# Refining a minibinder against a MobA-like protein

The binder covers an exposed β-strand, with neighbouring helices and loops, on a MobA-like NTP transferase domain-containing protein from Portibacter. All structures and binding effects described here are computed, and none has been measured.

Target sequence: MVSGILLAAGNSTRMGDANKLLLPIKGEPLFVKMVRAMEHSNLDELIVVLGHDYKQMIPHCNSNALKLAINGNHLEGQTSSIKAGMQLINPSSNAVMICLADMPLITSDHLNKLLTVSNHQNIFRPMHNGRPGNPTIFPKSLFNELLDCKNPNGCKEVINTNADLLKIYDTEDPAYFSDMDTPEEYSKFAS

Starting binder, 65 residues: MSEELRELLEELKKYNGNEEYLEEQKEQIKGMDDEEAVEALKFIIEYLKKAKKMGRKIYVYINFN

The predicted pose of the binder on its target:
Amino acid sequence: MVSGILLAAGNSTRMGDANKLLLPIKGEPLFVKMVRAMEHSNLDELIVVLGHDYKQMIPHCNSNALKLAINGNHLEGQTSSIKAGMQLINPSSNAVMICLADMPLITSDHLNKLLTVSNHQNIFRPMHNGRPGNPTIFPKSLFNELLDCKNPNGCKEVINTNADLLKIYDTEDPAYFSDMDTPEEYSKFAS
Amino acid sequence: MSEELRELLEELKKYNGNEEYLEEQKEQIKGMDDEEAVEALKFIIEYLKKAKKMGRKIYVYINFN
Repeated sequence: MVSGILLAAGNSTRMGDANKLLLPIKGEPLFVKMVRAMEHSNLDELIVVLGHDYKQMIPHCNSNALKLAINGNHLEGQTSSIKAGMQLINPSSNAVMICLADMPLITSDHLNKLLTVSNHQNIFRPMHNGRPGNPTIFPKSLFNELLDCKNPNGCKEVINTNADLLKIYDTEDPAYFSDMDTPEEYSKFAS
Repeated sequence: MSEELRELLEELKKYNGNEEYLEEQKEQIKGMDDEEAVEALKFIIEYLKKAKKMGRKIYVYINFN
């Protein structure tokens, strides 16, 4: 059993004060594309972590089965959102995939390729020419470290402390490395 | 804690069937403004009512500062 956590509690990039995760990409909010990719993937559980804008985002979370975490501590960094999601993981889960909501090119096939190479014992991360990508899969042996991580920059401390468990999924596919942070990027993805 | 907030927490139990998580919800809400908590719980309960009518299995955990 592999659980998926979508981190959708992040601060918006300023575009007239709109939350970038709510910006439409081909008729759907950006974060919904990742919800759909995760829903149609081989993930056994879907957990969505929302923040300040949960009222605007919850109506789009219309999956047949999911868990929602509303994280009031989201301003303390990515680590608080990971903790909020980890608290909802099914006790039978053997691994967790941590997904970011600002990656519009990720599909269920991208998630499934990473799941297929995973083994529930190692950390699996996309990488190309030293550039790390997302999402990242963490084994159950590291769940307590994810719950107790004190570094505000999310999973990086857990990965660095457990470098001996890291296995690279070497791929050139831009989907694993492309996030949306600027109006120019939005213009490209929305067209 | 206001009586309205207490009533909304009891109603949340009808839609979030995990008693352990509900007790954690109560602890998380104690430190926040009652009006803000009431507003949030009303919104979430309405969402859960709609989801249940549509046959969806939705579980909500709330962590307010």

The target strand runs from A65 to N71, and binder residues K57, Y59, Y61 and N63 pair along it through backbone hydrogen bonds. The binder's third helix sets F43 against target Y54, K55 and I58, while its E39 forms a salt bridge with K55. A second target helix presents A84, Q87 and L88.

Every change is to the binder. Each variant is built on and compared with the baseline, the best design so far.

## Variant 1

Y21->L + R56->H + N65->Q is expected to make little difference, and the baseline stays. H56 hydrogen-bonds to the backbone of target S63 where arginine used N62, and Q65 trades packing against target N73 for a backbone hydrogen bond. Position 21 contributes little contact either way. The exchanges appear roughly equivalent.

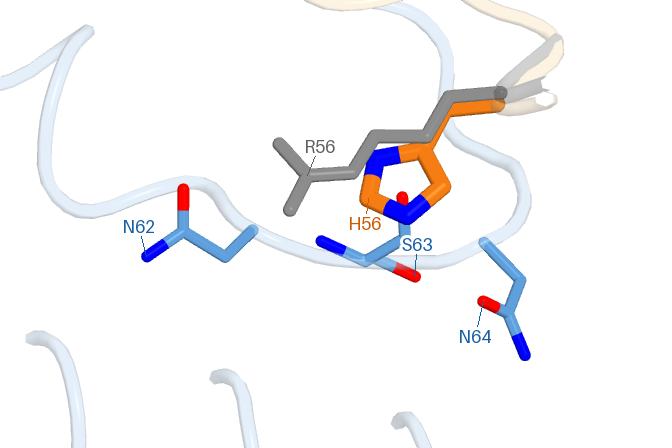
R56->H beside target N62, S63 and N64, with the old side chain gray, the new one orange and target residues blue. The close-ups each come from a single predicted structure, whose polar contacts are dashed; the text follows the consensus of the predictions, so the two can differ.

## Variant 2

Y21->R + I44->Q + Y61->F is expected to hurt greatly. In the baseline, binder I44 rests against target I70, and binder Y61 against target L88. Polar glutamine may suit the first of these hydrophobic contacts poorly, but the variant cannot be placed reliably on the target, so the cause is uncertain.

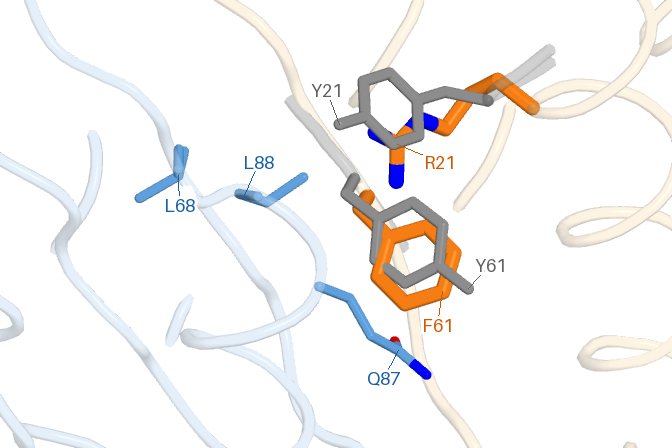
Y61->F and Y21->R with target L68, Q87 and L88.

## Variant 3

No appreciable effect is expected from A40->G + Y59->F + V60->I, which is not kept. F59 preserves the strand pairing while its ring shifts from target K67 to L88. I60 touches target L68 and I70 just as valine does, and position 40 remains peripheral. These conservative strand changes seem to be tolerated.

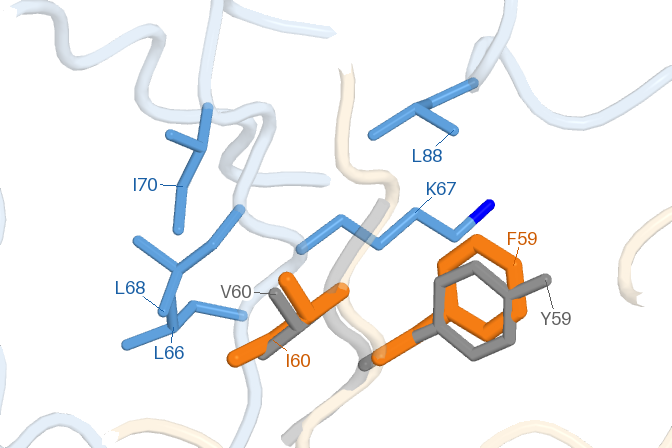
Y59->F and V60->I with target L66, K67, L68, I70 and L88.

## Variant 4

The combination E39->M + R56->K + Y59->R is expected to hurt severely. No dependable binding arrangement emerges, leaving only the old contacts as clues. Methionine cannot keep the salt bridge to target K55, and R59 would bring a positive charge near target K67. Either could contribute.

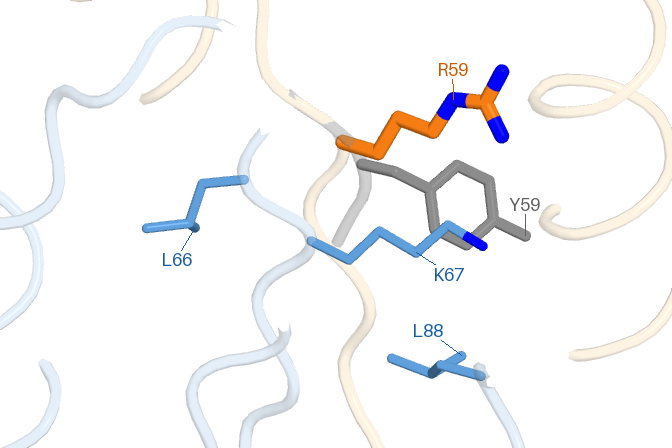
Y59->R with target L66, K67 and L88.

## Variant 5

On its own, V60->L is expected to hurt. Valine contacts both target L68 and I70, whereas leucine reaches only L68. Since isoleucine keeps both contacts in variant 3, shape probably matters more than size. Valine and isoleucine branch at the β-carbon, which favors strand geometry and holds their bulk near the backbone.

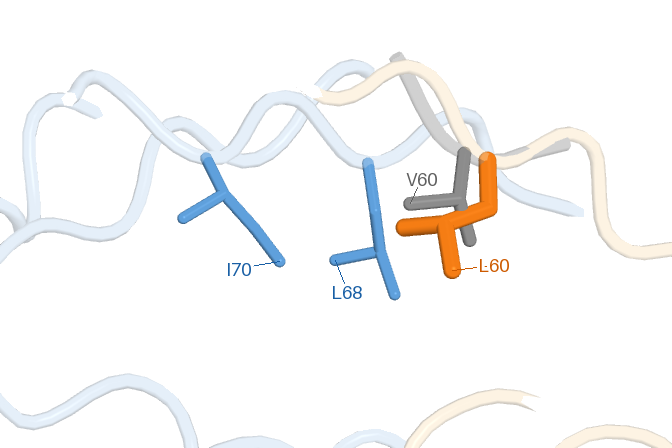
V60->L with target L68 and I70.

## Variant 6

I58->S + N63->I + F64->H is expected to help, and all three changes enter the baseline. I63 keeps the backbone bonds to target I70 and G72 and adds packing against A84 and Q87. H64 exchanges packing against target I70 for a backbone hydrogen bond to N73, while S58 largely lets go of target L66. The added nonpolar contact at binder position 63 is a plausible benefit, though it is not tested alone.

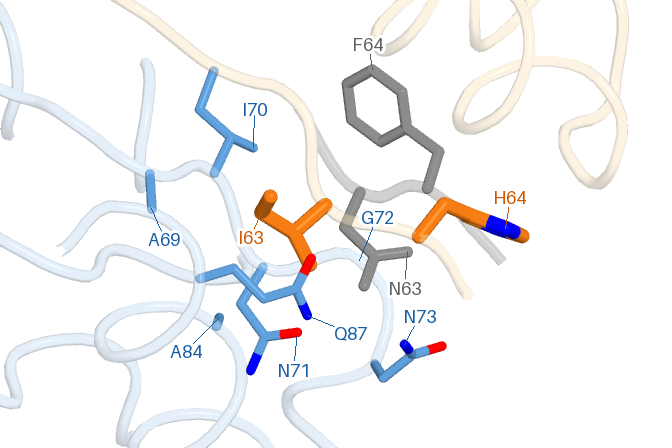
N63->I and F64->H with target A69, I70, N71, G72, N73, A84 and Q87.

## Variant 7

Together, Y59->K + Y61->G + H64->L are expected to hurt greatly. Of the four backbone pairings made by binder positions 59 and 61, only that with target L66 survives. L64 contacts target I70 but loses the bond to N73. Flexible glycine may loosen the strand as well as uncovering target L88, and lysine may be repelled by target K67.

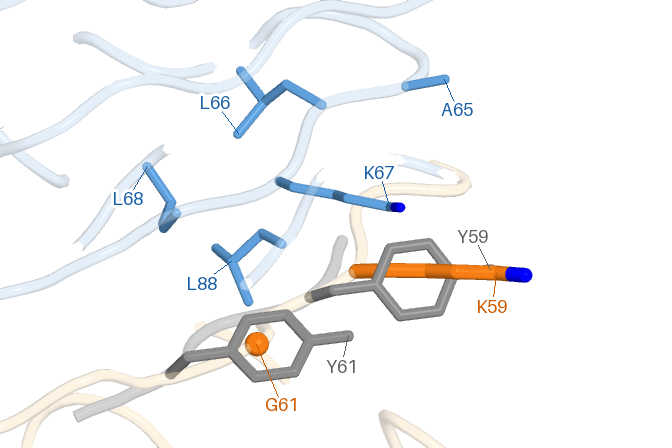
Y59->K and Y61->G with target A65, L66, K67, L68 and L88.

## Variant 8

R56->I + Y61->L + H64->F is expected to hurt badly. L61 retains both the strand pairing and the contact with target L88. However, the two loop changes give up hydrogen bonds to target N62 and N73, and binder V60 loses contact with target I70. These losses may add up, but they do not clearly explain so large an effect.

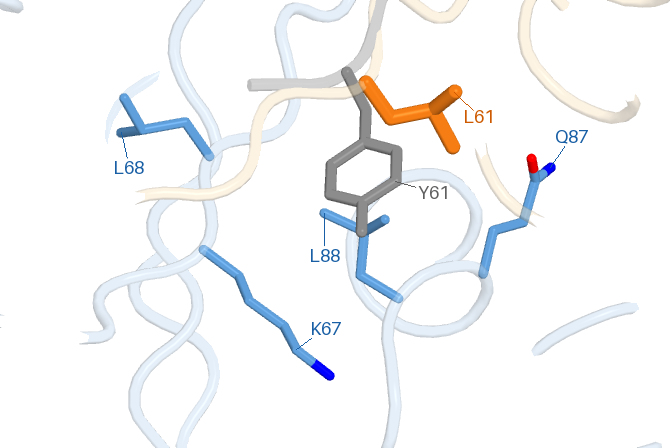
Y61->L with target K67, L68, Q87 and L88.

## Variant 9

With Y59->V + Y61->D + I63->T, the changes are expected to hurt severely. The binder's position becomes too uncertain to assign new contacts. In the baseline, Y61 and I63 cover target L88, A84 and Q87. Charged aspartate and smaller, polar threonine probably suit this patch poorly, because burying polar groups costs them their interactions with water.

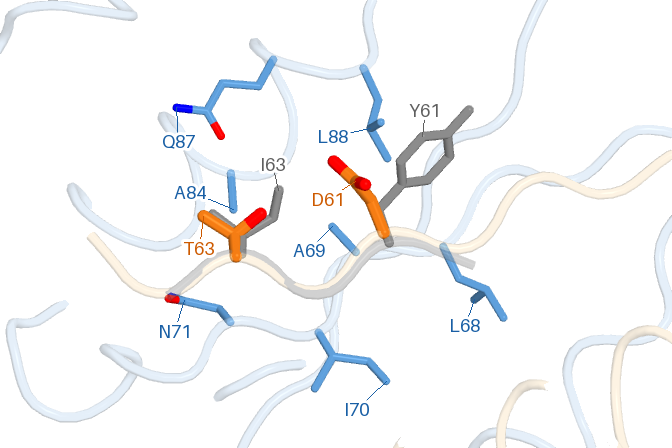
I63->T and Y61->D with target L68, A69, I70, N71, A84, Q87 and L88.

## Variant 10

The single change Y61->M is expected to help and joins the baseline. Like tyrosine, methionine pairs with target L68 and I70 and lies against L88. Elsewhere, binder Q28 gains a hydrogen bond to target Q87 and binder A40 meets target Y54, although binder F43 loses target I58. The flexible side chain may let the whole binder settle differently.

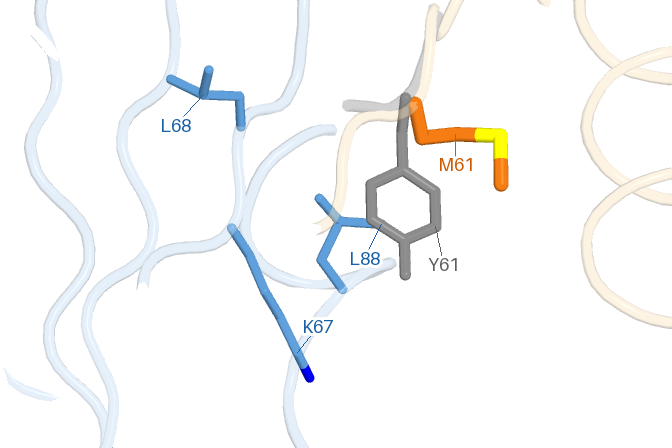
Y61->M with target K67, L68 and L88.

## Variant 11

F43->Q + R56->T + M61->W is expected to hurt a great deal. Q43 still meets target Y54 and K55, but T56 loses the hydrogen bond to target N62. W61 adds contact with target K67, while the recently gained contacts of binder Q28 and A40 disappear. Tryptophan's bulk, glutamine's polarity and the shorter loop side chain could each play a part.

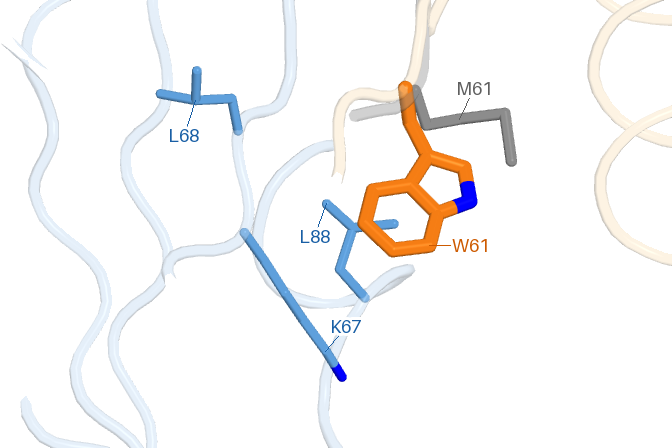
M61->W with target K67, L68 and L88.

## Variant 12

Introducing Y59->E + V60->Y + N65->Y is expected to hurt greatly. The strand pairing slips: target L68 now bonds to binder positions 60 and 62 instead of 59 and 61, and E59 only grazes target L66. Position 65 stays marginal. Tyrosine may be too large for valine's place, and glutamate is less inclined to form a strand than the residue it replaces.

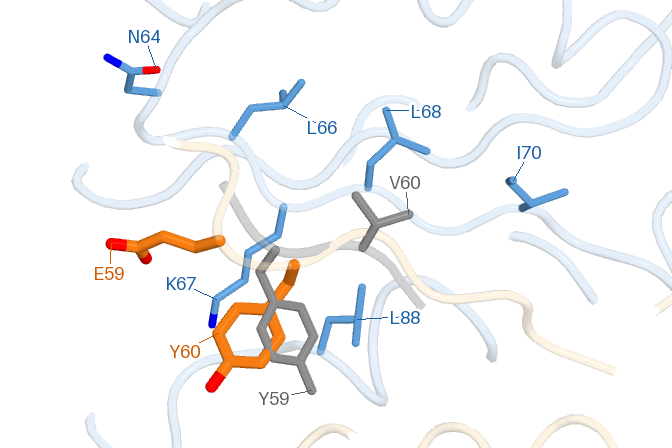
Y59->E and V60->Y with target N64, L66, K67, L68, I70 and L88.

## Variant 13

E39->A + K57->G + I63->V is expected to hurt. Alanine removes the salt bridge to target K55, and glycine loses the backbone pairing with target N64 and L66. V63 keeps its backbone bonds and its contact with target A84 but falls short of Q87. The cost may be spread over all three sites.

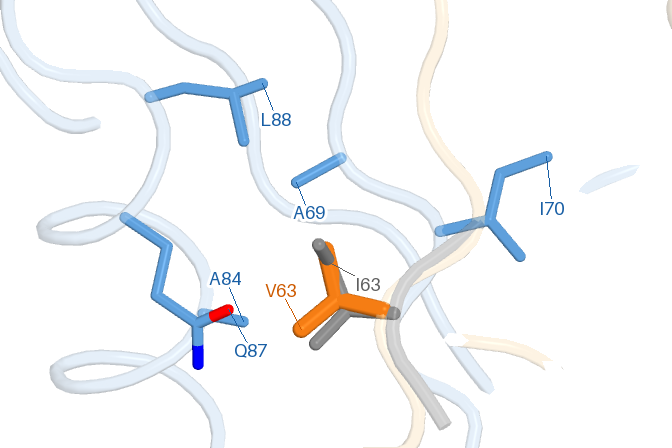
I63->V with target A69, I70, A84, Q87 and L88.

## Variant 14

Y59->T alone is expected neither to help nor to hurt appreciably, so the baseline stands. Threonine maintains the backbone bonds to target L66 and L68 and still touches K67. This suggests that a small, strand-favoring residue can do the work of the aromatic one here.

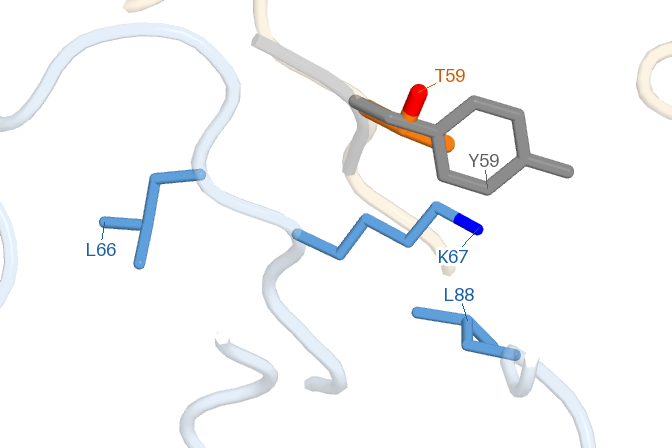
Y59->T with target L66, K67 and L88.

## Variant 15

The combination F43->V + Y59->T + M61->Y is expected to help and becomes the baseline. V43 contacts target I58 as well as Y54 and K55. T59 keeps its backbone pairing with less side-chain packing, and Y61 covers target L88, while binder Q28 and A40 lose their contacts. Valine may fit the target helix better, since T59 was neutral alone and tyrosine previously trailed methionine. It is never isolated, however, and the changes may depend on one another.

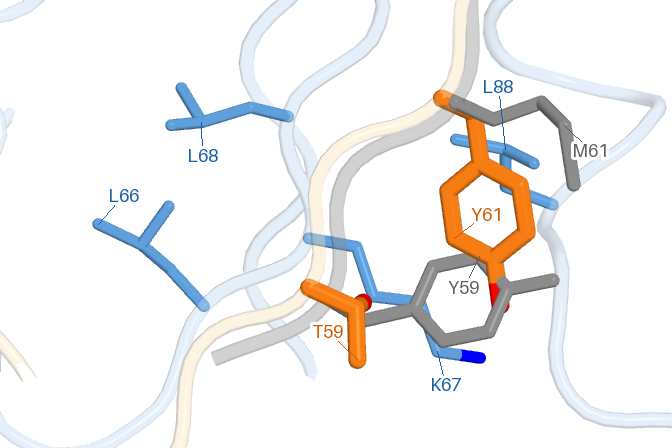
M61->Y and Y59->T with target L66, K67, L68 and L88.

## The final design

Variant 15 is the best overall and is predicted to be far better than the start. It carries F43->V + I58->S + Y59->T + N63->I + F64->H.

Final sequence: MSEELRELLEELKKYNGNEEYLEEQKEQIKGMDDEEAVEALKVIIEYLKKAKKMGRKSTVYIIHN

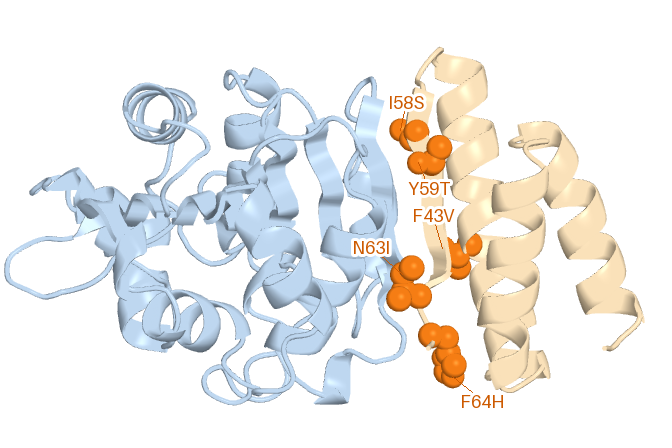
The final complex, with the target pale blue, the binder pale orange and side chains that differ from the start as orange spheres.

## What this target wants from a binder

The predictions favor a binder strand whose positions 57, 59, 61 and 63 pair with the target backbone from N64 to G72. On that binder strand, position 59 accepts tyrosine, phenylalanine or threonine, and position 60 suits β-branched valine or isoleucine against target L68 and I70. The best designs place methionine or tyrosine at 61 against target L88, and isoleucine at 63 against target A84.

Around the strand, the favored binder keeps E39 opposite target K55, a hydrophobic residue at 43 against target Y54 and I58, and I44 against target I70. Binder Y47 and R56 supply hydrogen bonds to the target backbone at C61 and N62.

The predictions disfavor leucine at binder position 60. With less certainty, because these changes come only in combinations, they also argue against glycine in the strand, charged residues at 59 or 61, a bulky ring at 60, polar replacements at 43 or 44, and loss of the E39 salt bridge.